# Editing an antibody Fv against a nuclear transport factor 2 family protein

The starting design was an antibody Fv modelled against a nuclear transport factor 2 family protein from a Geodermatophilaceae bacterium. It sat across the target's strands and reached the helices on either side. All structures and binding effects here were computed, and only experiments could confirm them.

Target sequence: MSTPLDLIVAWHDAVRDRDLEAVAGLVHSDVEVGGPKGSGHGVDLIREWVQTSGIGLEIESFLQRGLTFVVGQEATWPDPDAAGGRTQPVAVASVFVVQGARISKILRFDEAEAALEAAGFRSTPN

Starting design: VH: EVQLLESGGGLVQPGGSLRLSCAASGFTISEAAMSWVRQAPGKGLEWVSAIRFRRGRIYYADSVKGRFTISRDNSKNTLYLQMNSLRAEDTAVYYCAKDPLSDSDPDFWGQGTLVTVSS VL: DIQMTQSPSSLSASVGDRVTITCRASQSIGKNLNWYQQKPGKAPKLLIYAADILESGVPSRFSGSGSGTDFTLTISSLQPEDFATYYCQQGRFSIRTFGQGTKVEIK

This is the structural model for those sequences.
């Protein structure tokens, strides 16, 4: 992968394809992974989450400052009652941090503003 | 610094075709979520179509499905809306917009280009 | 498609009045709700995003509230430059929809 953005794109492609080896290979072994219930560390957490959730993620847009990205995404999940077997897409967001040639942090949020705040892309009002 | 400049509007007969262009500067159009939004004279805003990051999903409002095609040319940093089988109700100012990820000061909208569908 | 319904369609108010505009979504959109201001002959301008966060440079007399299906834009003390049409817009689902607009006329 030639750029930090390319790593993030490849990671999204790996999730879509259920390619757990690629998901794990694109991140640091001690990757910080976060969700609504808090954060943890380790490639096994992200591998397990991708495998068990069945989540599909498509990039909508992003903002970048240095090696930190806030990525707007459309999320879908398996739904046996839906046409095509998946939910309607909904907007979510994530913070990605790249270190060296691998992703070191993936933090998930239900809304773009929470991701922007967590990434420090919003100044505190004065 | 972000600028969107629409062009290609004009007078066209019902059943005709027209292609709108939106030249973008200050960002890479293929890495943004882009929309077309229209406004008929004296009426409200109507979202028309969107295209997402790179080869991401393309969406259309039901009122234009099968008649309009959104696309972009990354080498020209330009968004397009190909409009076919035009109807009188397609008469509107058409805006090109960069869909926000909620950043505090980008210009998100062009100035619009008028399409008039009339005999 | 998700439907966005604004109330009222228009209103007249005096300078200094408190103005309230509501927006209702046909299904829950969380806080994925934007408010736009459009003055005649101009492109829309973003005022509030994420239901309640003011865009940079927007006067503090503007505020937003709500979550789920019911949202409110408030102008605490209406000014002459606030004559405009206001639109809500949902961003939760892939097809983004606008409310029909609320025209604010200053009398």
């Amino acid at each position: 992968m030639s750029t930090p953005l390319d790593l993030i794109v490849a990671w999204h492609d790996a999730v879509r394809d259920r390619d757990l080896e690629a998901v794990a290979g694109l991140v640091h072994s001690d990757v910080e992974v976060g969700g609504p219930k808090g954060s943890g560390h380790g490639v096994d957490l992200i591998r397990e989450w991708v495998q068990t959730s069945g989540i599909g993620l498509e990039i909508e847009s992003f903002l970048q400052r240095g090696l930190t990205f806030v990525v707007g995404q459309e999320a879908t999940w398996p739904d046996p009652d839906a046409a095509g077997g998946r939910t309607q897409p909904v907007a979510v967001a994530s913070v990605f941090v790249v270190q060296g040639a691998r992703i070191s942090k993936i933090l998930r949020f239900d809304e773009a503003e929470a991701a922007l705040e967590a990434a420090g892309f919003r100044s505190t009002p004065n | 610094e972000v600028q969107l400049l629409e062009s290609g509007g004009g007078l066209v007969q019902p059943g005709g075709s027209l292609r709108l262009s939106c030249a973008a500067s200050g960002f890479t159009i293929s890495e943004a979520a882009m929309s077309w939004v229209r406004q008929a004279p004296g009426k409200g805003l109507e979202w028309v179509s969107a295209i997402r990051f790179r080869r991401g999903r393309i969406y259309y409002a039901d009122s234009v499905k099968g008649r309009f095609t959104i696309s972009r040319d990354n080498s020209k940093n330009t968004l397009y809306l190909q409009m076919n089988s035009l109807r009188a109700e397609d008469t509107a100012v058409y805006y090109c917009a960069k869909d926000p990820l909620s950043d505090s000061d980008p210009d998100f909208w062009g100035q619009g280009t008028l399409v008039t569908v009339s005999s | 498609d998700i439907q966005m319904t604004q109330s009222p369609s228009s209103l007249s108010a005096s300078v200094g009045d408190r103005v309230t505009i509501t927006c209702r979504a046909s299904q829950s959109i969380g806080k994925n709700l934007n408010w736009y201001q459009q003055k005649p002959g101009k492109a829309p301008k973003l005022l509030i995003y994420a239901a309640d966060i003011l865009e940079s440079g927007v006067p503090s007399r503007f505020s937003g509230s709500g979550s789920g299906t019911d949202f409110t834009l408030t102008i605490s003390s209406l000014q002459p430059e606030d004559f405009a049409t206001y639109y809500c817009q949902q961003g939760r689902f892939s097809i983004r929809t606008f409310g029909q607009g609320t025209k604010v006329e200053i009398k």

Residues are numbered sequentially along each chain, not by an antibody scheme.

In CDR-H2, heavy-chain Phe53 lay against target Leu5, Val9, Ile59, Glu60 and Phe62, and its backbone hydrogen-bonded to that of Glu60. Beside it, heavy-chain Arg52 formed salt bridges with target Glu60 and Glu74, and heavy-chain Arg54 with target Asp6. Heavy-chain Tyr59 and light-chain Ser94 both hydrogen-bonded to target Glu74. From CDR-H3, heavy-chain Leu101 covered target Phe62, Leu63 and Ala112, while the light chain also met target Val90, Ala91, Glu111 and Glu113.

## Design 1: heavy-chain Ile29Phe/Glu31Asp

Heavy-chain Ile29Phe/Glu31Asp seemed to leave predicted affinity lower than in the starting design. Both positions lay in CDR-H1, where Ile29 had made no steady target contact and Glu31 had rested on target Phe62. The variant could not be placed reliably, so its new contacts were unknown. Position 29 usually points into the antibody, and a ring there may have distorted the loop. The pair was dropped.

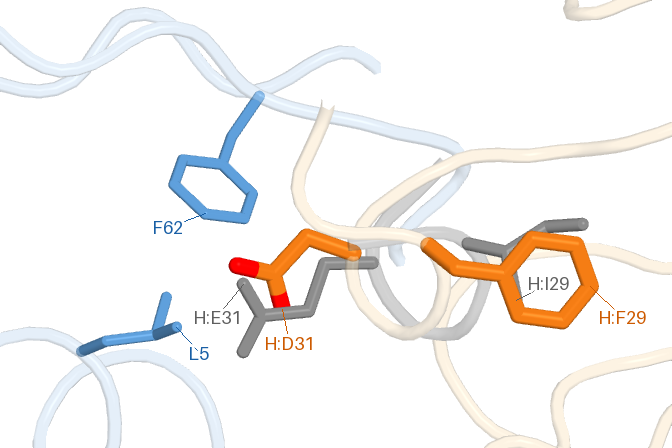
Heavy-chain Ile29Phe/Glu31Asp near target Leu5 and Phe62, with old side chains in gray, new ones in orange and target residues in blue. Throughout, dashed lines are the polar contacts of just the one model drawn; only those that persist from model to model count as bonds in the text.

## Design 2: heavy-chain Phe53Trp and light-chain Lys31His/Tyr49Arg

Heavy-chain Phe53Trp was tried with light-chain Lys31His/Tyr49Arg; modelled binding dropped sharply from the starting design. Light-chain Lys31 had made a backbone hydrogen bond to target Glu111, and light-chain Tyr49, a framework residue, had leaned on target Glu113. No dependable pose emerged. Tryptophan may have been too large for the hydrophobic patch that the phenylalanine occupied, though either light-chain edit could have contributed.

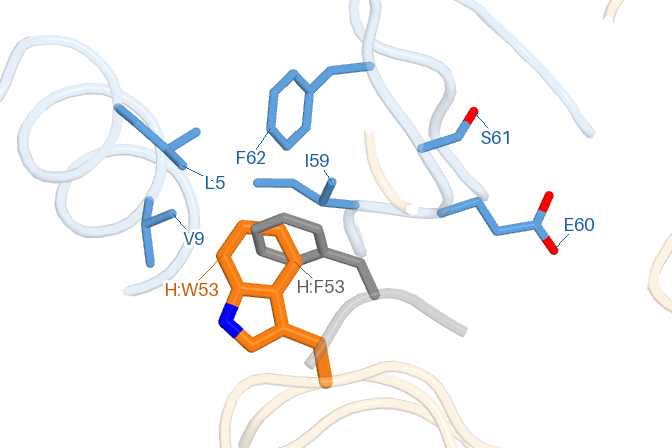
Heavy-chain Phe53Trp with target Leu5, Val9 and Ile59 through Phe62.

## Design 3: heavy-chain Arg54Val and light-chain Gly30Tyr/Arg92Leu

Against the starting design, heavy-chain Arg54Val with light-chain Gly30Tyr/Arg92Leu likely lost heavily on predicted binding, and the pose became uncertain. Valine could not replace the salt bridge to target Asp6. Light-chain Arg92 had lain on target Val90 and paired backbones with target Ala91, while light-chain Gly30 had only grazed target Glu111. Removing two positive charges opposite an acidic surface was one plausible cost, and crowding by the tyrosine another.

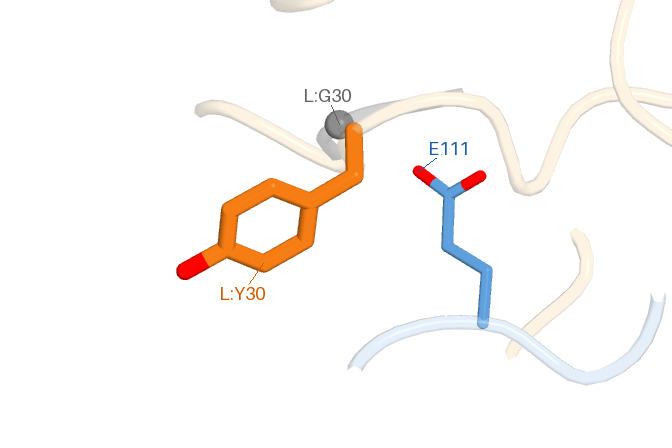
Light-chain Gly30Tyr near target Glu111, laid onto the earlier design's pose.

## Design 4: heavy-chain Ala32Val/Phe53Ile/Arg57Glu

If heavy-chain Ala32Val/Phe53Ile/Arg57Glu was made, the Fv was expected to bind far worse than the starting design. Ala32 had brushed target Glu60, and Arg57 had hovered by target Glu58, Glu74, Thr76 and Pro89. With no trustworthy new pose, two explanations remained open. Glutamate may have been repelled by those acids, and branched isoleucine may have covered the hydrophobic patch less well than a flat ring.

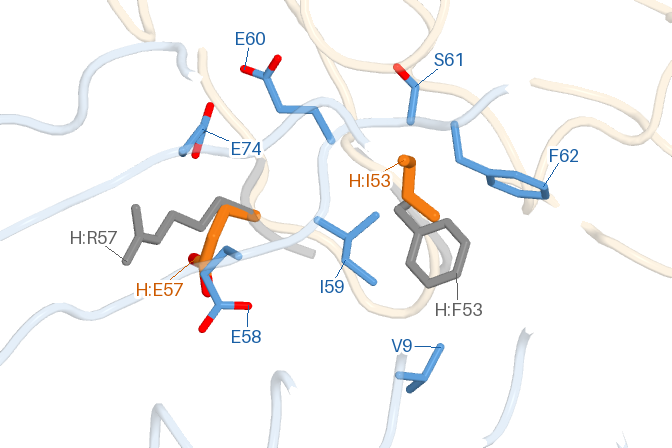
Heavy-chain Phe53Ile/Arg57Glu laid onto the earlier design's pose, with target Val9, Glu58 through Phe62 and Glu74.

## Design 5: heavy-chain Arg52Gly and light-chain Ser94Lys

With heavy-chain Arg52Gly and light-chain Ser94Lys, the modelled complex seemed far more loosely bound than at the start, and its geometry was unresolved. Both original residues had engaged target Glu74, and the arginine had also bridged to target Glu60. Glycine removed that side chain and may have loosened CDR-H2. A new positive charge on CDR-L3 did not rescue the design, suggesting that placement mattered as well as net charge.

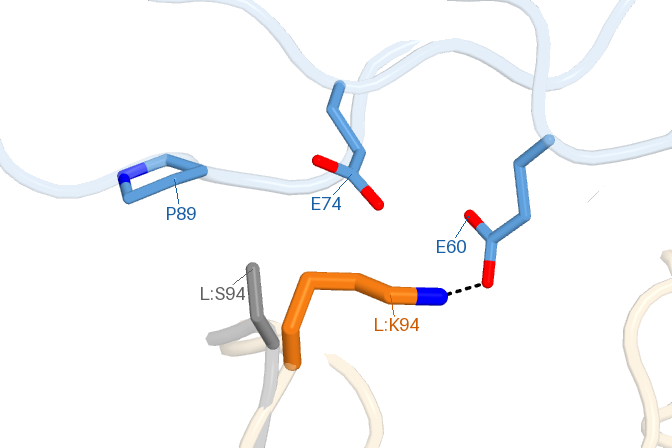
Light-chain Ser94Lys with target Glu60, Glu74 and Pro89.

## Design 6: heavy-chain Ala32Phe and light-chain Gly30Ala/Ser94Trp

Heavy-chain Ala32Phe with light-chain Gly30Ala/Ser94Trp was computed to be strongly unfavorable relative to the starting design. All three original residues were small: the alanine and glycine had skimmed the target, and the serine had hydrogen-bonded to target Glu74. The variant had no convincing placement. Its two large rings may have lacked room so close to the target's strands.

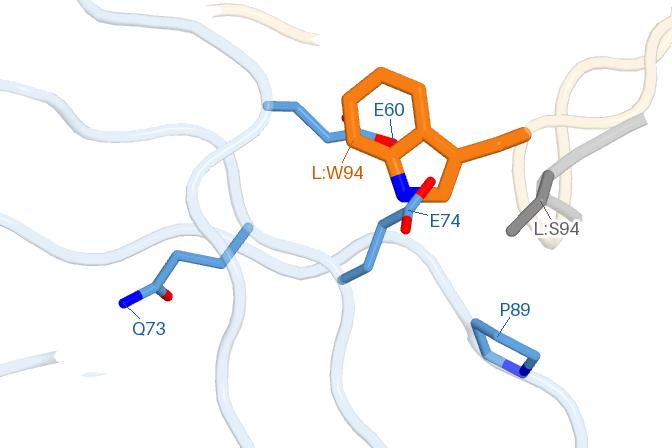
Light-chain Ser94Trp laid onto the earlier design's pose, with target Glu60, Gln73, Glu74 and Pro89.

## Design 7: heavy-chain Phe53Ser and light-chain Tyr49His/Ser94Leu

Heavy-chain Phe53Ser with light-chain Tyr49His/Ser94Leu appeared to leave predicted affinity far below that of the starting design. New contacts could not be assigned. A small, polar serine would probably have left target Leu5, Val9 and Phe62 poorly covered. Histidine also offered less surface to target Glu113, and a leucine side chain could not hydrogen-bond to target Glu74.

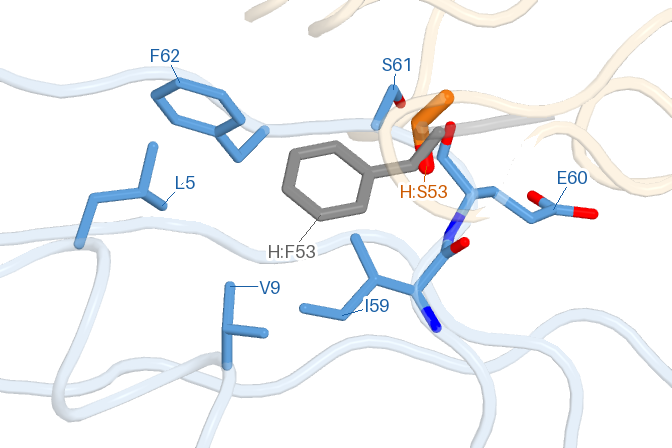
Heavy-chain Phe53Ser laid onto the earlier design's pose, with target Leu5, Val9 and Ile59 through Phe62.

## Design 8: heavy-chain Phe53Arg and light-chain Lys31Tyr/Ser94Glu

Heavy-chain Phe53Arg was tried with light-chain Lys31Tyr/Ser94Glu; computed binding fell steeply from the starting design, with no reliable pose. Each edit carried a plausible penalty. Arginine brought charge to the hydrophobic patch, tyrosine removed a positive charge near target Glu111, and glutamate put an acid where serine had bonded to target Glu74.

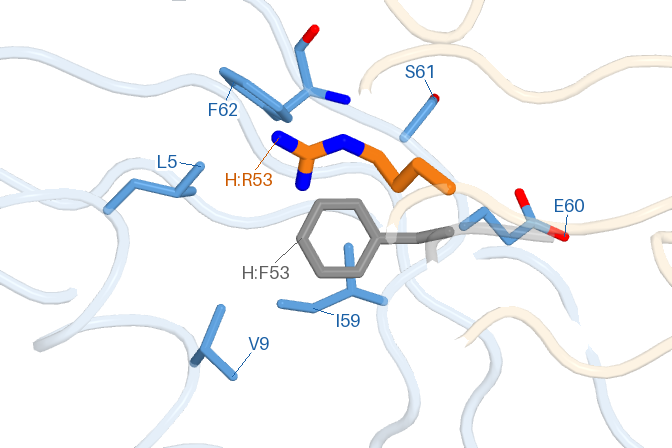
Heavy-chain Phe53Arg laid onto the earlier design's pose, with target Leu5, Val9 and Ile59 through Phe62.

## Design 9: heavy-chain Ala32Val/Phe53Tyr/Leu101Phe

Against the best design so far, still the starting one, heavy-chain Ala32Val/Phe53Tyr/Leu101Phe likely lost by a wide margin on predicted binding. Heavy-chain Phe53 and Leu101 had both pressed on target Phe62, and heavy-chain Ala32 had sat at the edge of target Glu60. The new arrangement was uncertain, but every edit added bulk, so the middle of the interface may have been overfilled.

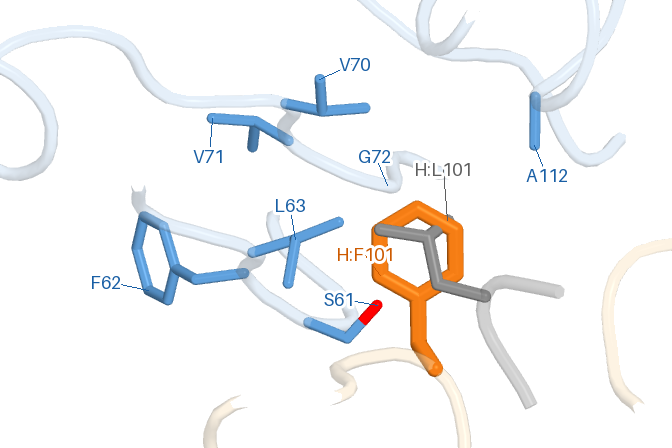
Heavy-chain Leu101Phe with target Ser61 through Leu63, Val70 through Gly72 and Ala112.

## Design 10: heavy-chain Glu31Asp/Arg52Lys and light-chain Phe93Tyr

Once heavy-chain Glu31Asp/Arg52Lys and light-chain Phe93Tyr were made, the Fv was predicted to bind better than the starting design. Heavy-chain Asp31 still rested on target Phe62, and light-chain Tyr93 kept the phenylalanine's contact with target Val90. Heavy-chain Lys52 retained the packing and salt bridge with target Glu60, but lay against target Glu74 without bridging to it.

Each edit preserved its residue's character, and the contacts did not explain the gain. Glu31Asp had also appeared in design 1, which cast suspicion on Ile29Phe there. All three edits were carried forward.

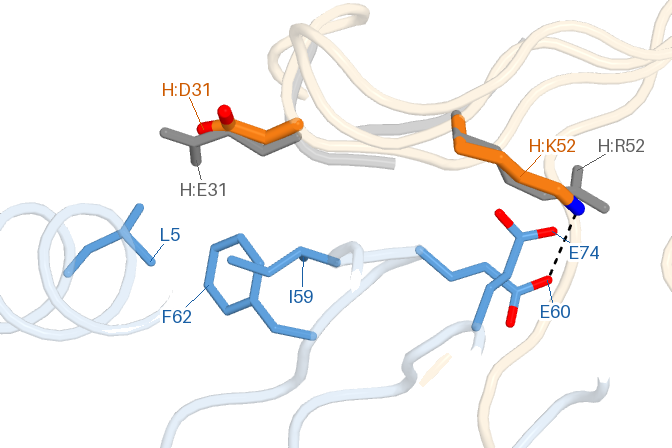
Heavy-chain Glu31Asp/Arg52Lys with target Leu5, Ile59, Glu60, Phe62 and Glu74.

## Design 11: heavy-chain Phe53Ile/Gly56Ile/Ser104Glu

With heavy-chain Phe53Ile/Gly56Ile/Ser104Glu, the predicted complex seemed much more loosely bound than design 10. Gly56 had lacked a steady target contact, and Ser104 had only brushed target Leu63, Arg65 and Phe121. No clear pose was found. As in design 4, losing the ring against target Val9, Ile59 and Phe62 was a likely cause, though replacing the glycine could also have strained the CDR-H2 turn.

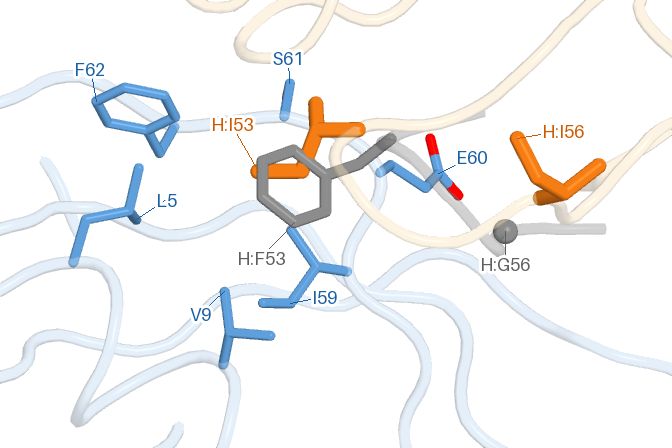
Heavy-chain Phe53Ile/Gly56Ile with target Leu5, Val9 and Ile59 through Phe62.

## Design 12: heavy-chain Ile58Thr/Ser104Leu and light-chain Ser94Pro

Heavy-chain Ile58Thr/Ser104Leu with light-chain Ser94Pro was computed to be strongly favorable relative to design 10. Heavy-chain Leu104 settled against target Phe121 and Arg122, where serine had made only glancing contact with the surface. Light-chain Pro94 exchanged the hydrogen bond to target Glu74 for packing against target Pro89. Heavy-chain position 58 had no steady target contact before or after.

Elsewhere, heavy-chain Asp103 gained a salt bridge with target Arg122, and heavy-chain Arg54 recovered its starting bridge to target Asp6. Packing was lost between heavy-chain Lys52 and target Glu74, and between heavy-chain Ser102 and target Leu116. Added nonpolar contact and a stiffer CDR-L3 may both have helped, but no edit was tested alone. All three were kept.

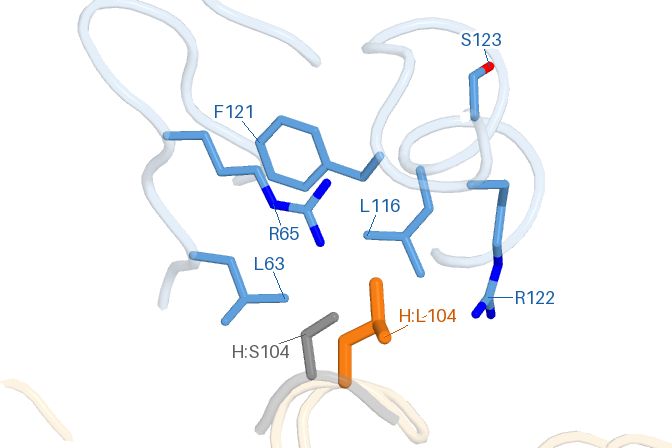
Heavy-chain Ser104Leu with target Leu63, Arg65, Leu116 and Phe121 through Ser123.

## Design 13: heavy-chain Leu101Ser/Ser102Glu

Heavy-chain Leu101Ser/Ser102Glu seemed to leave modelled affinity far lower than in design 12. Leu101 had covered target Phe62 and Leu63, and Ser102 had lightly touched target Leu63 and Leu116. The variant could not be positioned with confidence. Removing a leucine and adding a charge probably suited this nonpolar surface poorly, and design 12 remained the best design so far.

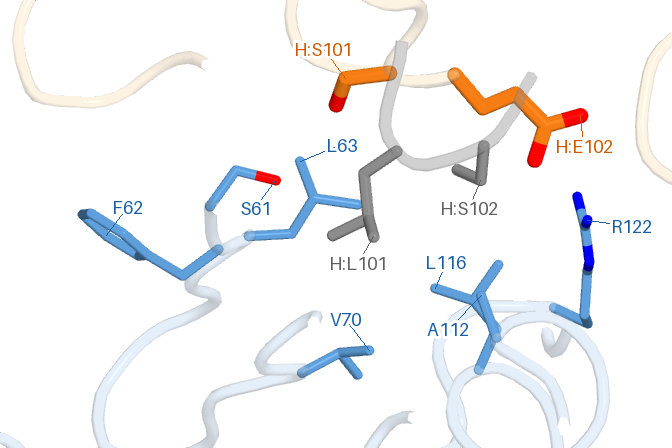
Heavy-chain Leu101Ser/Ser102Glu laid onto the earlier design's pose, with target residues including Phe62, Leu63, Val70, Ala112 and Leu116.

## Design 14: light-chain Gly30Ser/Ile53Tyr

Light-chain Gly30Ser/Ile53Tyr was tried on design 12; predicted binding rose. In CDR-L2, Tyr53 kept the isoleucine's contact with target Glu113 and also reached target Arg122. Light-chain Ser30 just touched target Glu111, whereas glycine had had no steady partner. Heavy-chain Leu101 gained contact with target Val70, and light-chain Tyr49 returned to target Glu113. The longer reach of the tyrosine ring was a plausible source of the gain, although the edits were not separated. Both were kept.

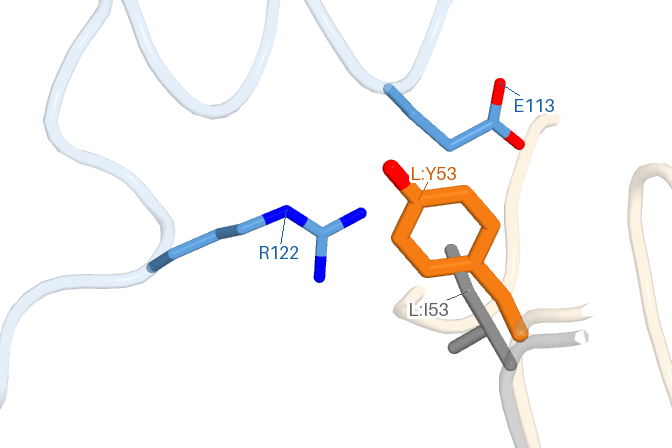
Light-chain Ile53Tyr with target Glu113 and Arg122.

## The combined edits

Design 14 was the overall best, with a confidently modelled interface and far better predicted binding than the start. It carried heavy-chain Glu31Asp/Arg52Lys/Ile58Thr/Ser104Leu and light-chain Gly30Ser/Ile53Tyr/Phe93Tyr/Ser94Pro.

Final design: VH: EVQLLESGGGLVQPGGSLRLSCAASGFTISDAAMSWVRQAPGKGLEWVSAIKFRRGRTYYADSVKGRFTISRDNSKNTLYLQMNSLRAEDTAVYYCAKDPLSDLDPDFWGQGTLVTVSS VL: DIQMTQSPSSLSASVGDRVTITCRASQSISKNLNWYQQKPGKAPKLLIYAADYLESGVPSRFSGSGSGTDFTLTISSLQPEDFATYYCQQGRYPIRTFGQGTKVEIK

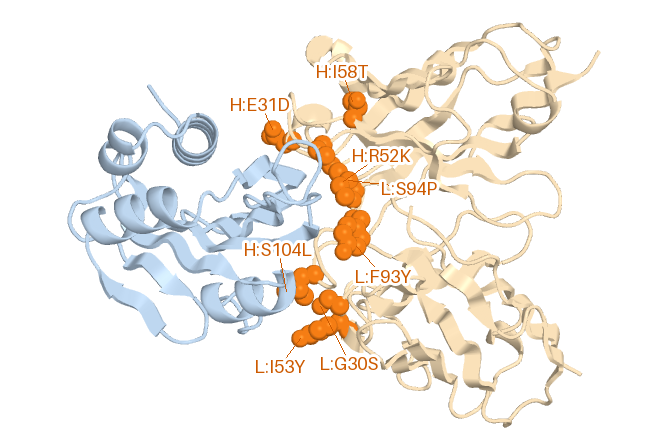
The whole final complex, with the target in pale blue, the binder in pale orange and side chains that differ from the start as orange spheres.

## What this target wants from a binder

The predictions favored a closely fitted hydrophobic center, with heavy-chain Phe53 on target Leu5, Val9, Ile59 and Phe62, and heavy-chain Leu101 on target Phe62, Leu63, Val70 and Ala112. Every design that replaced either fared far worse, although each carried other edits too. In the best design, heavy-chain Leu104 extended this nonpolar cover to target Leu116 and Phe121.

Around the center, they favored complementary charges: heavy-chain Lys52, Arg54 and Asp103 opposite target Glu60, Asp6 and Arg122, respectively, although Asp103 also sat close to the like charge of target Glu113. Heavy-chain Tyr59 supplied a hydrogen bond to target Glu74. Light-chain Tyr49 and Tyr53 laid rings on target Glu113, while light-chain Arg92, Tyr93 and Pro94 followed target Pro89 through Ala91.

The predictions argued against combinations that added bulk at heavy-chain position 32, put large or charged residues at light-chain position 94, stripped positive charge from CDR-H2, or made the nonpolar face of CDR-H3 polar.